User: A histidine lies among leucines and arginines at a site on the PTS transporter subunit EIIA from Falsirhodobacter, the target of this minibinder.

Target: MTLSDLIRPEGVMLDVEVADKAALLEMLSDRAAQLWPLDRDKVLAKLIRREKLGSTGVGNGIALPHGPCAGLEAPALLFARLKPPIDFQSVDDRPVDLVLMLLLPKDNPAQHLSVLSMAARVLRQEDVAKALRHCDAEAVPGLIQRGAVAADEELRDGP

Starting binder: SRKEFSEEFLKEILKLILEAARKNDKEALAFLVKFIKEKMDKKSLKKMLKLVKKALKKPKNSNQFFNLTAMVMVITDFIAEVEEEEQ

The two are predicted to dock like this:
Amino acid sequence: MTLSDLIRPEGVMLDVEVADKAALLEMLSDRAAQLWPLDRDKVLAKLIRREKLGSTGVGNGIALPHGPCAGLEAPALLFARLKPPIDFQSVDDRPVDLVLMLLLPKDNPAQHLSVLSMAARVLRQEDVAKALRHCDAEAVPGLIQRGAVAADEELRDGP
Amino acid sequence: SRKEFSEEFLKEILKLILEAARKNDKEALAFLVKFIKEKMDKKSLKKMLKLVKKALKKPKNSNQFFNLTAMVMVITDFIAEVEEEEQ
């Protein structure tokens, strides 16, 4: 199971306008409840609680809001491109315009580490991020797949 | 039940997790991550988080940078779960 396999076309939202982080988390929770059999308010509470302990903004305009959710057999992913970018209290103080939300199965915490690591690896590739900022919705899964392949080749071919 | 662990032990656990992640040793990683989630008290989790953030300031390579970045997020998730249990 690859990162791109987890992104459904219905989970891609481009050029979204939200006022701030709180509004973004509400939109993500609303959409998650539409696509998965999840309680919208429980998802939102998880995302808010997690963000309060430390921003999931990983730099370069990228955020990975996430949380564990009961009842999932596989990670549930939503991609959002924000226009304009919003303040996310990221590690590099750059406003966020690329968002990958990850709802993670509670019973596999090692999967959380590997999925979050790969998400950061893919989105922090400059050519992938640039393409995601200008692409149509249909291209998003393919761009993420190409980023994941490149990241895997780097791991295999490294010293 | 959860218990408190020494800083020296936490440094060793971090070293083992990074080695397991580098080797793609899924079984070792699953054991170590589950151990952290289930056996460490909140004080130890917060100490572990500080150690991971310190290591993130000077990562050895890009692979370690991304693994440490993910560890910050996962350990923070575990702290959140412990705090929910206390409520």

How do they meet?

Model: All structures and binding effects here are computed, with no experimental measurements behind them. The binder's fourth helix lies across that histidine, the target's H66, and nearby L113 and L116. Target arginines flank it, R49 and R50 at one end, R121 and R124 at the other. Each step makes substitutions in the parent, the best binder so far.

User: What comes of F78Y, A80L, E81F and E84A? F78 rests on target P109, A80 and E81 graze L53 and P68, and E84 forms salt bridges with K46 and R49.

Model: The design ranks worse. Y78 keeps P109 and L80 packs against R49, R50 and L53, but F81 and A84 find no lasting partner. Losing the salt bridges may outweigh the added packing.

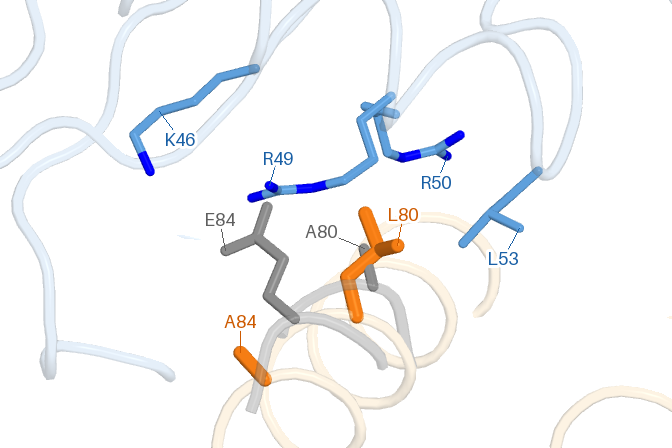
A80L and E84A near target K46, R49, R50 and L53, with old side chains gray, new ones orange and target residues blue. Throughout, dashed lines are the polar contacts of just the one model drawn; some don't hold up in repeat predictions, and the text doesn't count them.

User: What about F66V alone? The binder's F66 lies against target A120, R121 and R124.

Model: Predicted binding is reduced. V66 touches S117 and R121, and the binder's A70 loses L113 and L116, suggesting that removing the ring changes how the helix sits.

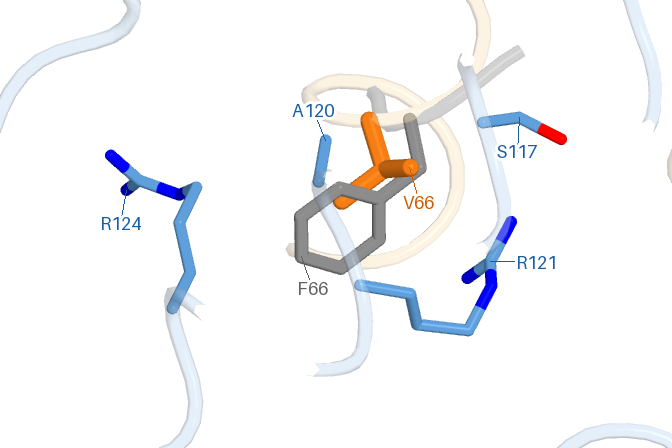
F66V beside target S117, A120, R121 and R124.

User: Next are S62D, N67S and E81K. N67 hydrogen-bonds to target S117 and R121, while S62 and E81 only brush R121 and P68.

Model: This ranks far worse, with no reliable placement on the target. Serine may be too short for N67's bonds, but the cause cannot be isolated.

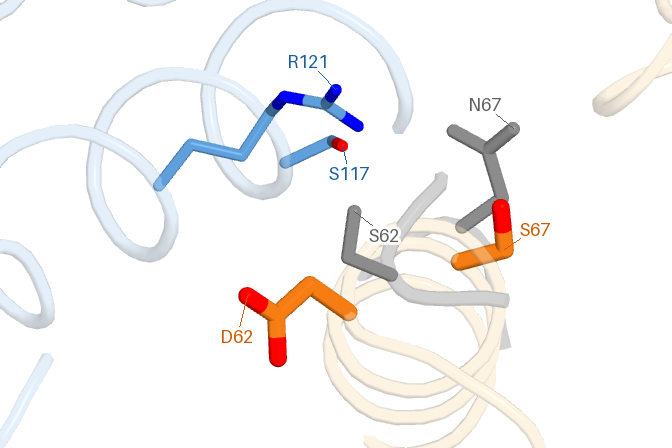
N67S and S62D near target S117 and R121.

User: And V33A, F66H and E81K? V33 contacts target P109 and A110, F66 covers A120, R121 and R124, and E81 skims P68.

Model: Together they reduce predicted binding. A33 hardly reaches the target, the new histidine misses R124, and K81 sits near the like-charged K106. Thinner packing and repulsion could both contribute.

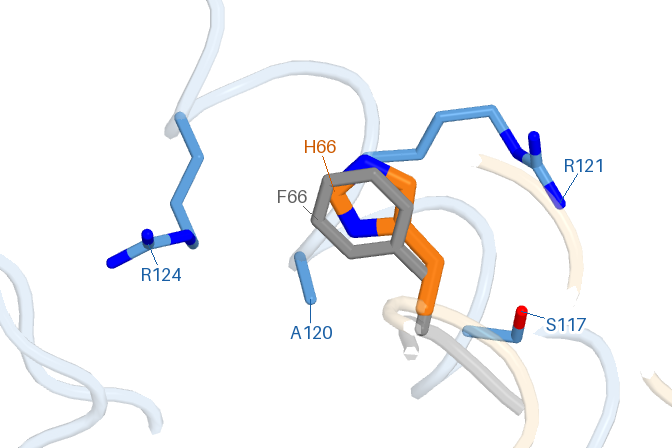
F66H with target S117, A120, R121 and R124.

User: N63 hydrogen-bonds to target R121 and touches L155. What does N63I do?

Model: Predicted binding is greatly reduced. I63 packs against E154 and L155, while both it and the binder's N67 lose their bonds to R121. That arginine probably needs a polar partner here.

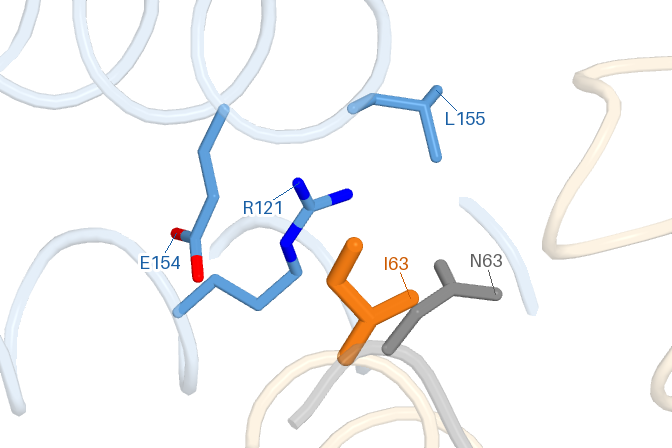
N63I among target R121, E154 and L155.

User: How does F66M fare, replacing the ring against target A120, R121 and R124?

Model: It ranks far worse. M66 touches the same residues and the binder's A70 loses L113, which hardly explains so large a drop.

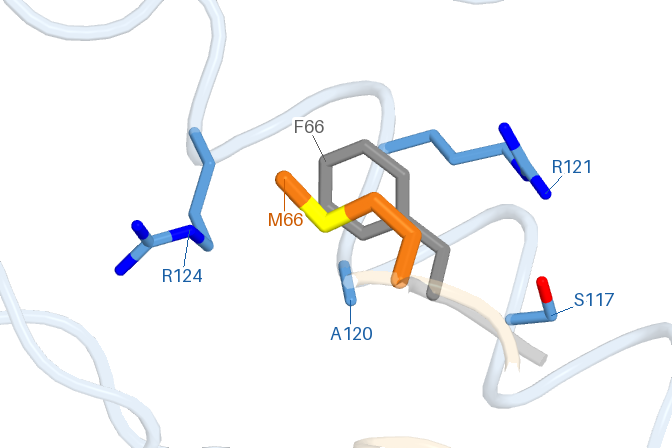
F66M facing target S117, A120, R121 and R124.

User: Suppose F66V comes with Q87E? F66 has those same contacts, and the terminal Q87 has no steady one.

Model: The pair ranks better and becomes the parent. V66 meets target S117 and R121, E87 forms a salt bridge with R49, and the binder's N24 gains R121 and L155. Since F66V alone ranks worse, Q87E makes the difference, probably through that charge pairing.

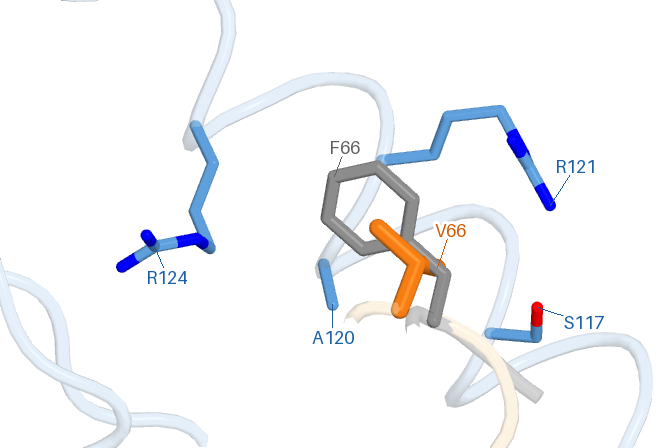
F66V, made with Q87E, near target S117, A120, R121 and R124.

User: F65 leans on target R124. What happens with F65Q?

Model: The result ranks far worse. Q65 holds no steady contact, and the binder's N24 and A70 lose R121 and L116. Lost packing on R124 may contribute, or glutamine may unsettle the helix's position.

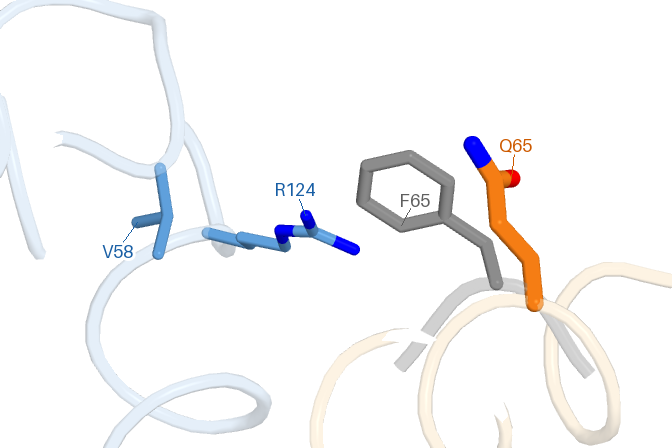
F65Q near target V58 and R124.

User: Take N63D, F65R, V66S and T69I. In order, the old residues touch target R121, R124, S117 with R121, and V58.

Model: Predicted binding is reduced. D63 makes a salt bridge with R121, S66 bonds to its backbone, and I69 extends to A120 and R124. But R65 puts a positive charge beside R124, which may cancel those gains.

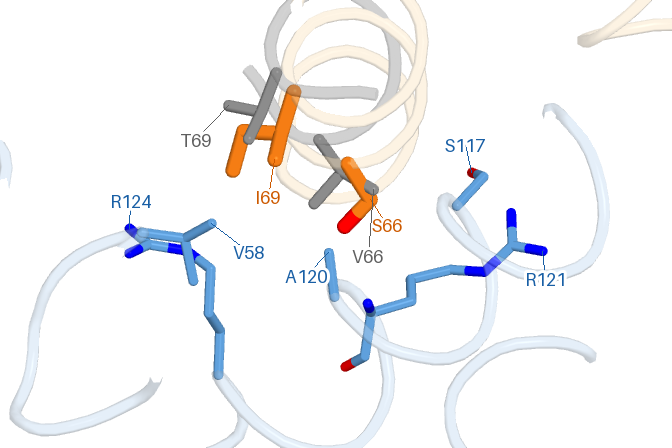
V66S and T69I with target V58, S117, A120, R121 and R124.

User: What of V66A, A70N, A80L and E84R? V66 contacts target S117 and R121, A70 contacts L116 and S117, A80 touches R49, and E84 pairs with K46.

Model: They rank far worse, and the complex cannot be modelled with confidence. Asparagine may crowd the close fit at A70, and arginine could be repelled by K46 and R49.

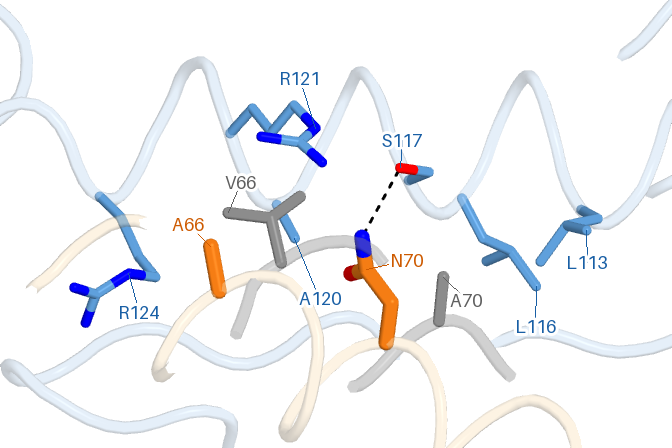
A70N and V66A near target L113, L116, S117, A120 and R121.

User: Now K37A, S62E and N67F. K37 pairs with target D107 and touches P109, S62 has no steady partner, and N67 hydrogen-bonds to S117.

Model: Predicted binding is improved, and all three carry forward. A37 keeps P109, E62 forms a salt bridge with R124, and F67 packs against S117. The binder's E81 also pairs with K46 and K106. Better charge matching is a plausible reason, though the credit cannot be divided.

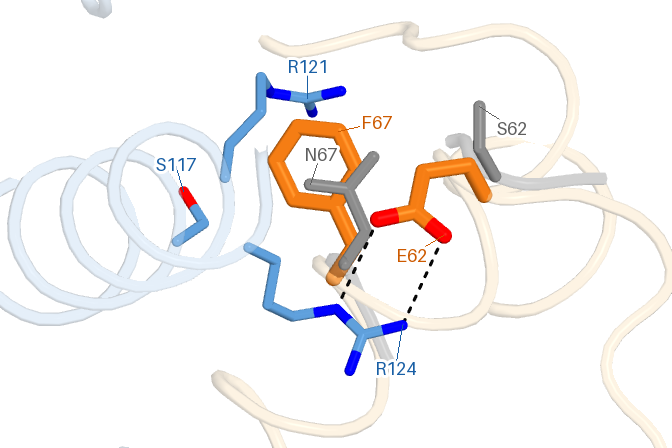
N67F and S62E beside target S117, R121 and R124.

User: How about E62K, M71R, A80V and E84N? E62 and E84 pair with target R124 and K46, M71 rests on L113, and A80 touches R49.

Model: This set ranks far worse, leaving the binder's position uncertain. It removes acids facing basic residues and puts a charge against a leucine, and either could be responsible.

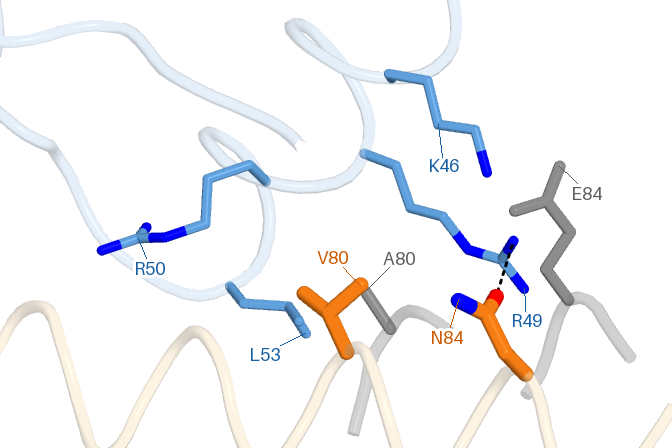
A80V and E84N near target K46, R49, R50 and L53.

User: M73 nestles among target T56, V58, L64, H66 and L116. What follows from M73L?

Model: Leucine ranks better and joins the parent. L73 keeps all of these except L64 and gains a backbone hydrogen bond with R50, while the binder's D77 now packs against H66. The shorter, less flexible side chain may let the helix settle more snugly.

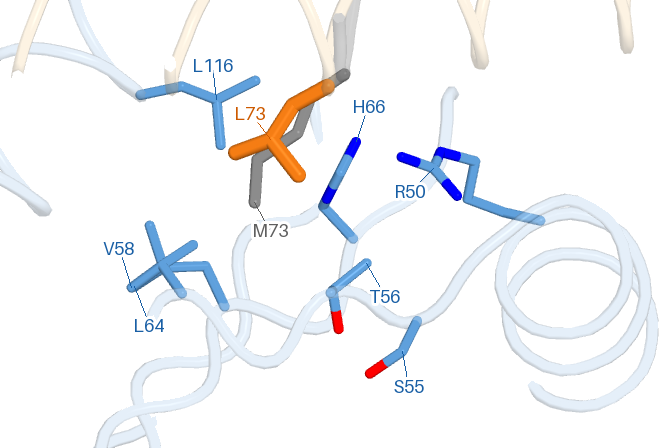
M73L amid target R50, T56, V58, L64, H66 and L116.

User: Consider M48L, F65A, E81K and E83I. M48 and E81 now lack steady target contacts, F65 lies on R124, and E83 grazes L53.

Model: Predicted binding is improved, so these are kept. I83 packs against L53, K81 pairs with D107, L48 stays out of the interface, and A65 scarcely touches R124. The hydrophobic contact and salt bridge may account for the gain. F65's ring appears dispensable here, perhaps because E62 now engages R124.

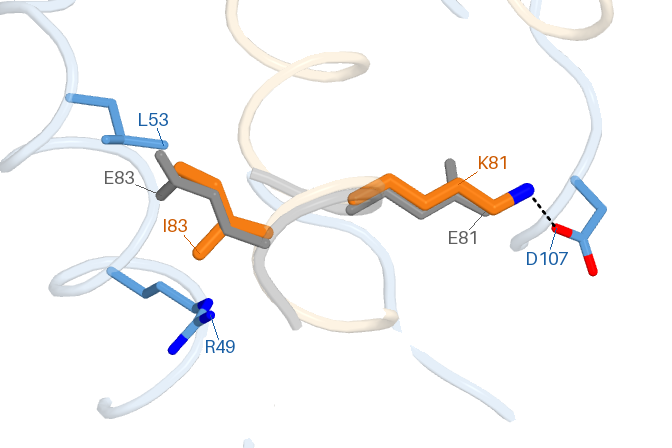
E83I and E81K with target R49, L53 and D107.

User: What about N63M, V66W and K81H? N63 hydrogen-bonds to target R121, V66 touches S117 and R121, and K81 pairs with D107.

Model: The design ranks far worse. M63 turns to E154 and P159, W66 contacts V58, A120 and R124, and H81 has no stable partner. As with N63I, the bond to R121 disappears, a likely contributor alongside the lost salt bridge.

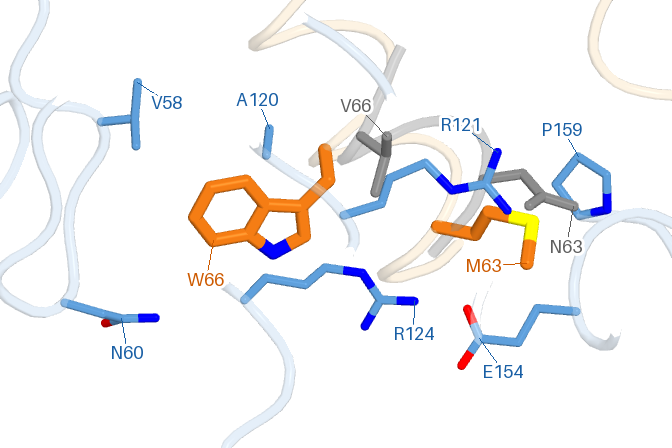
V66W and N63M near target V58, A120, R121, R124, E154 and P159.

User: And A80D, V82I, I83E and E87Q? A80 brushes target R49 and L53, V82 has no steady contact, I83 rests on L53, and E87 pairs with R49.

Model: Predicted binding is essentially unchanged, and the parent stays. D80 forms a salt bridge with R49 and packs against L53, E83 makes a backbone hydrogen bond with R49, Q87 hardly touches it, and I82 remains uninvolved. D80 seems to take over the lost contacts.

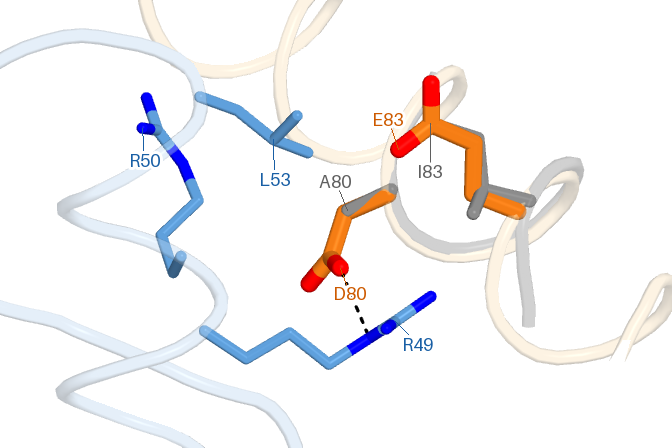
A80D and I83E beside target R49, R50 and L53.

User: What do A70L, D77A, K81R and I83T give? A70 contacts target L116 and S117, D77 bonds to R50 and H66, K81 pairs with D107, and I83 touches L53.

Model: Predicted binding is sharply reduced, with no dependable binding geometry. Alanine cannot supply D77's polar bonds, and leucine may be too bulky at position 70, though neither is tested alone.

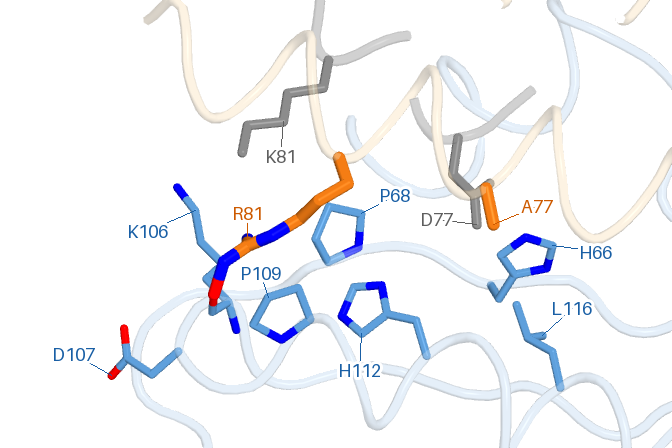
D77A and K81R near target H66, K106, D107, P109 and H112.

User: Which design is best overall?

Model: The one from the M48L, F65A, E81K and E83I step, which also carries K37A, S62E, F66V, N67F, M73L and Q87E. It ranks far better than the start, with a confidently predicted interface.

Final binder: SRKEFSEEFLKEILKLILEAARKNDKEALAFLVKFIAEKMDKKSLKKLLKLVKKALKKPKNENQAVFLTAMVLVITDFIAKVIEEEE

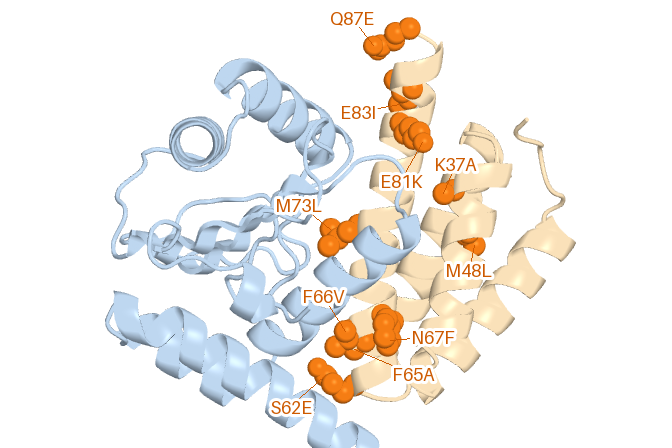
The final complex, with the target pale blue, the binder pale orange and side chains that differ from the start as orange spheres.

User: So what does this target want?

Model: The predictions favor a helix with a hydrophobic center and polar partners on either side. Binder L73 fits against target V58, H66 and L116, while M71, V74, V33 and F78 cover the stretch from P109 to L113, and I83 meets L53. Position 70 probably needs to stay small.

Around that center, they favor N63 bonding to target R121, D77 to R50 and H66, and K81 pairing with D107. Acids suit the basic rim: E62 for R124, E84 for K46, and E87 or perhaps D80 for R49.

They disfavor isoleucine at binder position 63, glutamine at 65 and methionine at 66. Evidence from combined substitutions also argues against positive charges at 62, 65, 71 or 84, enlarging A70 and removing D77.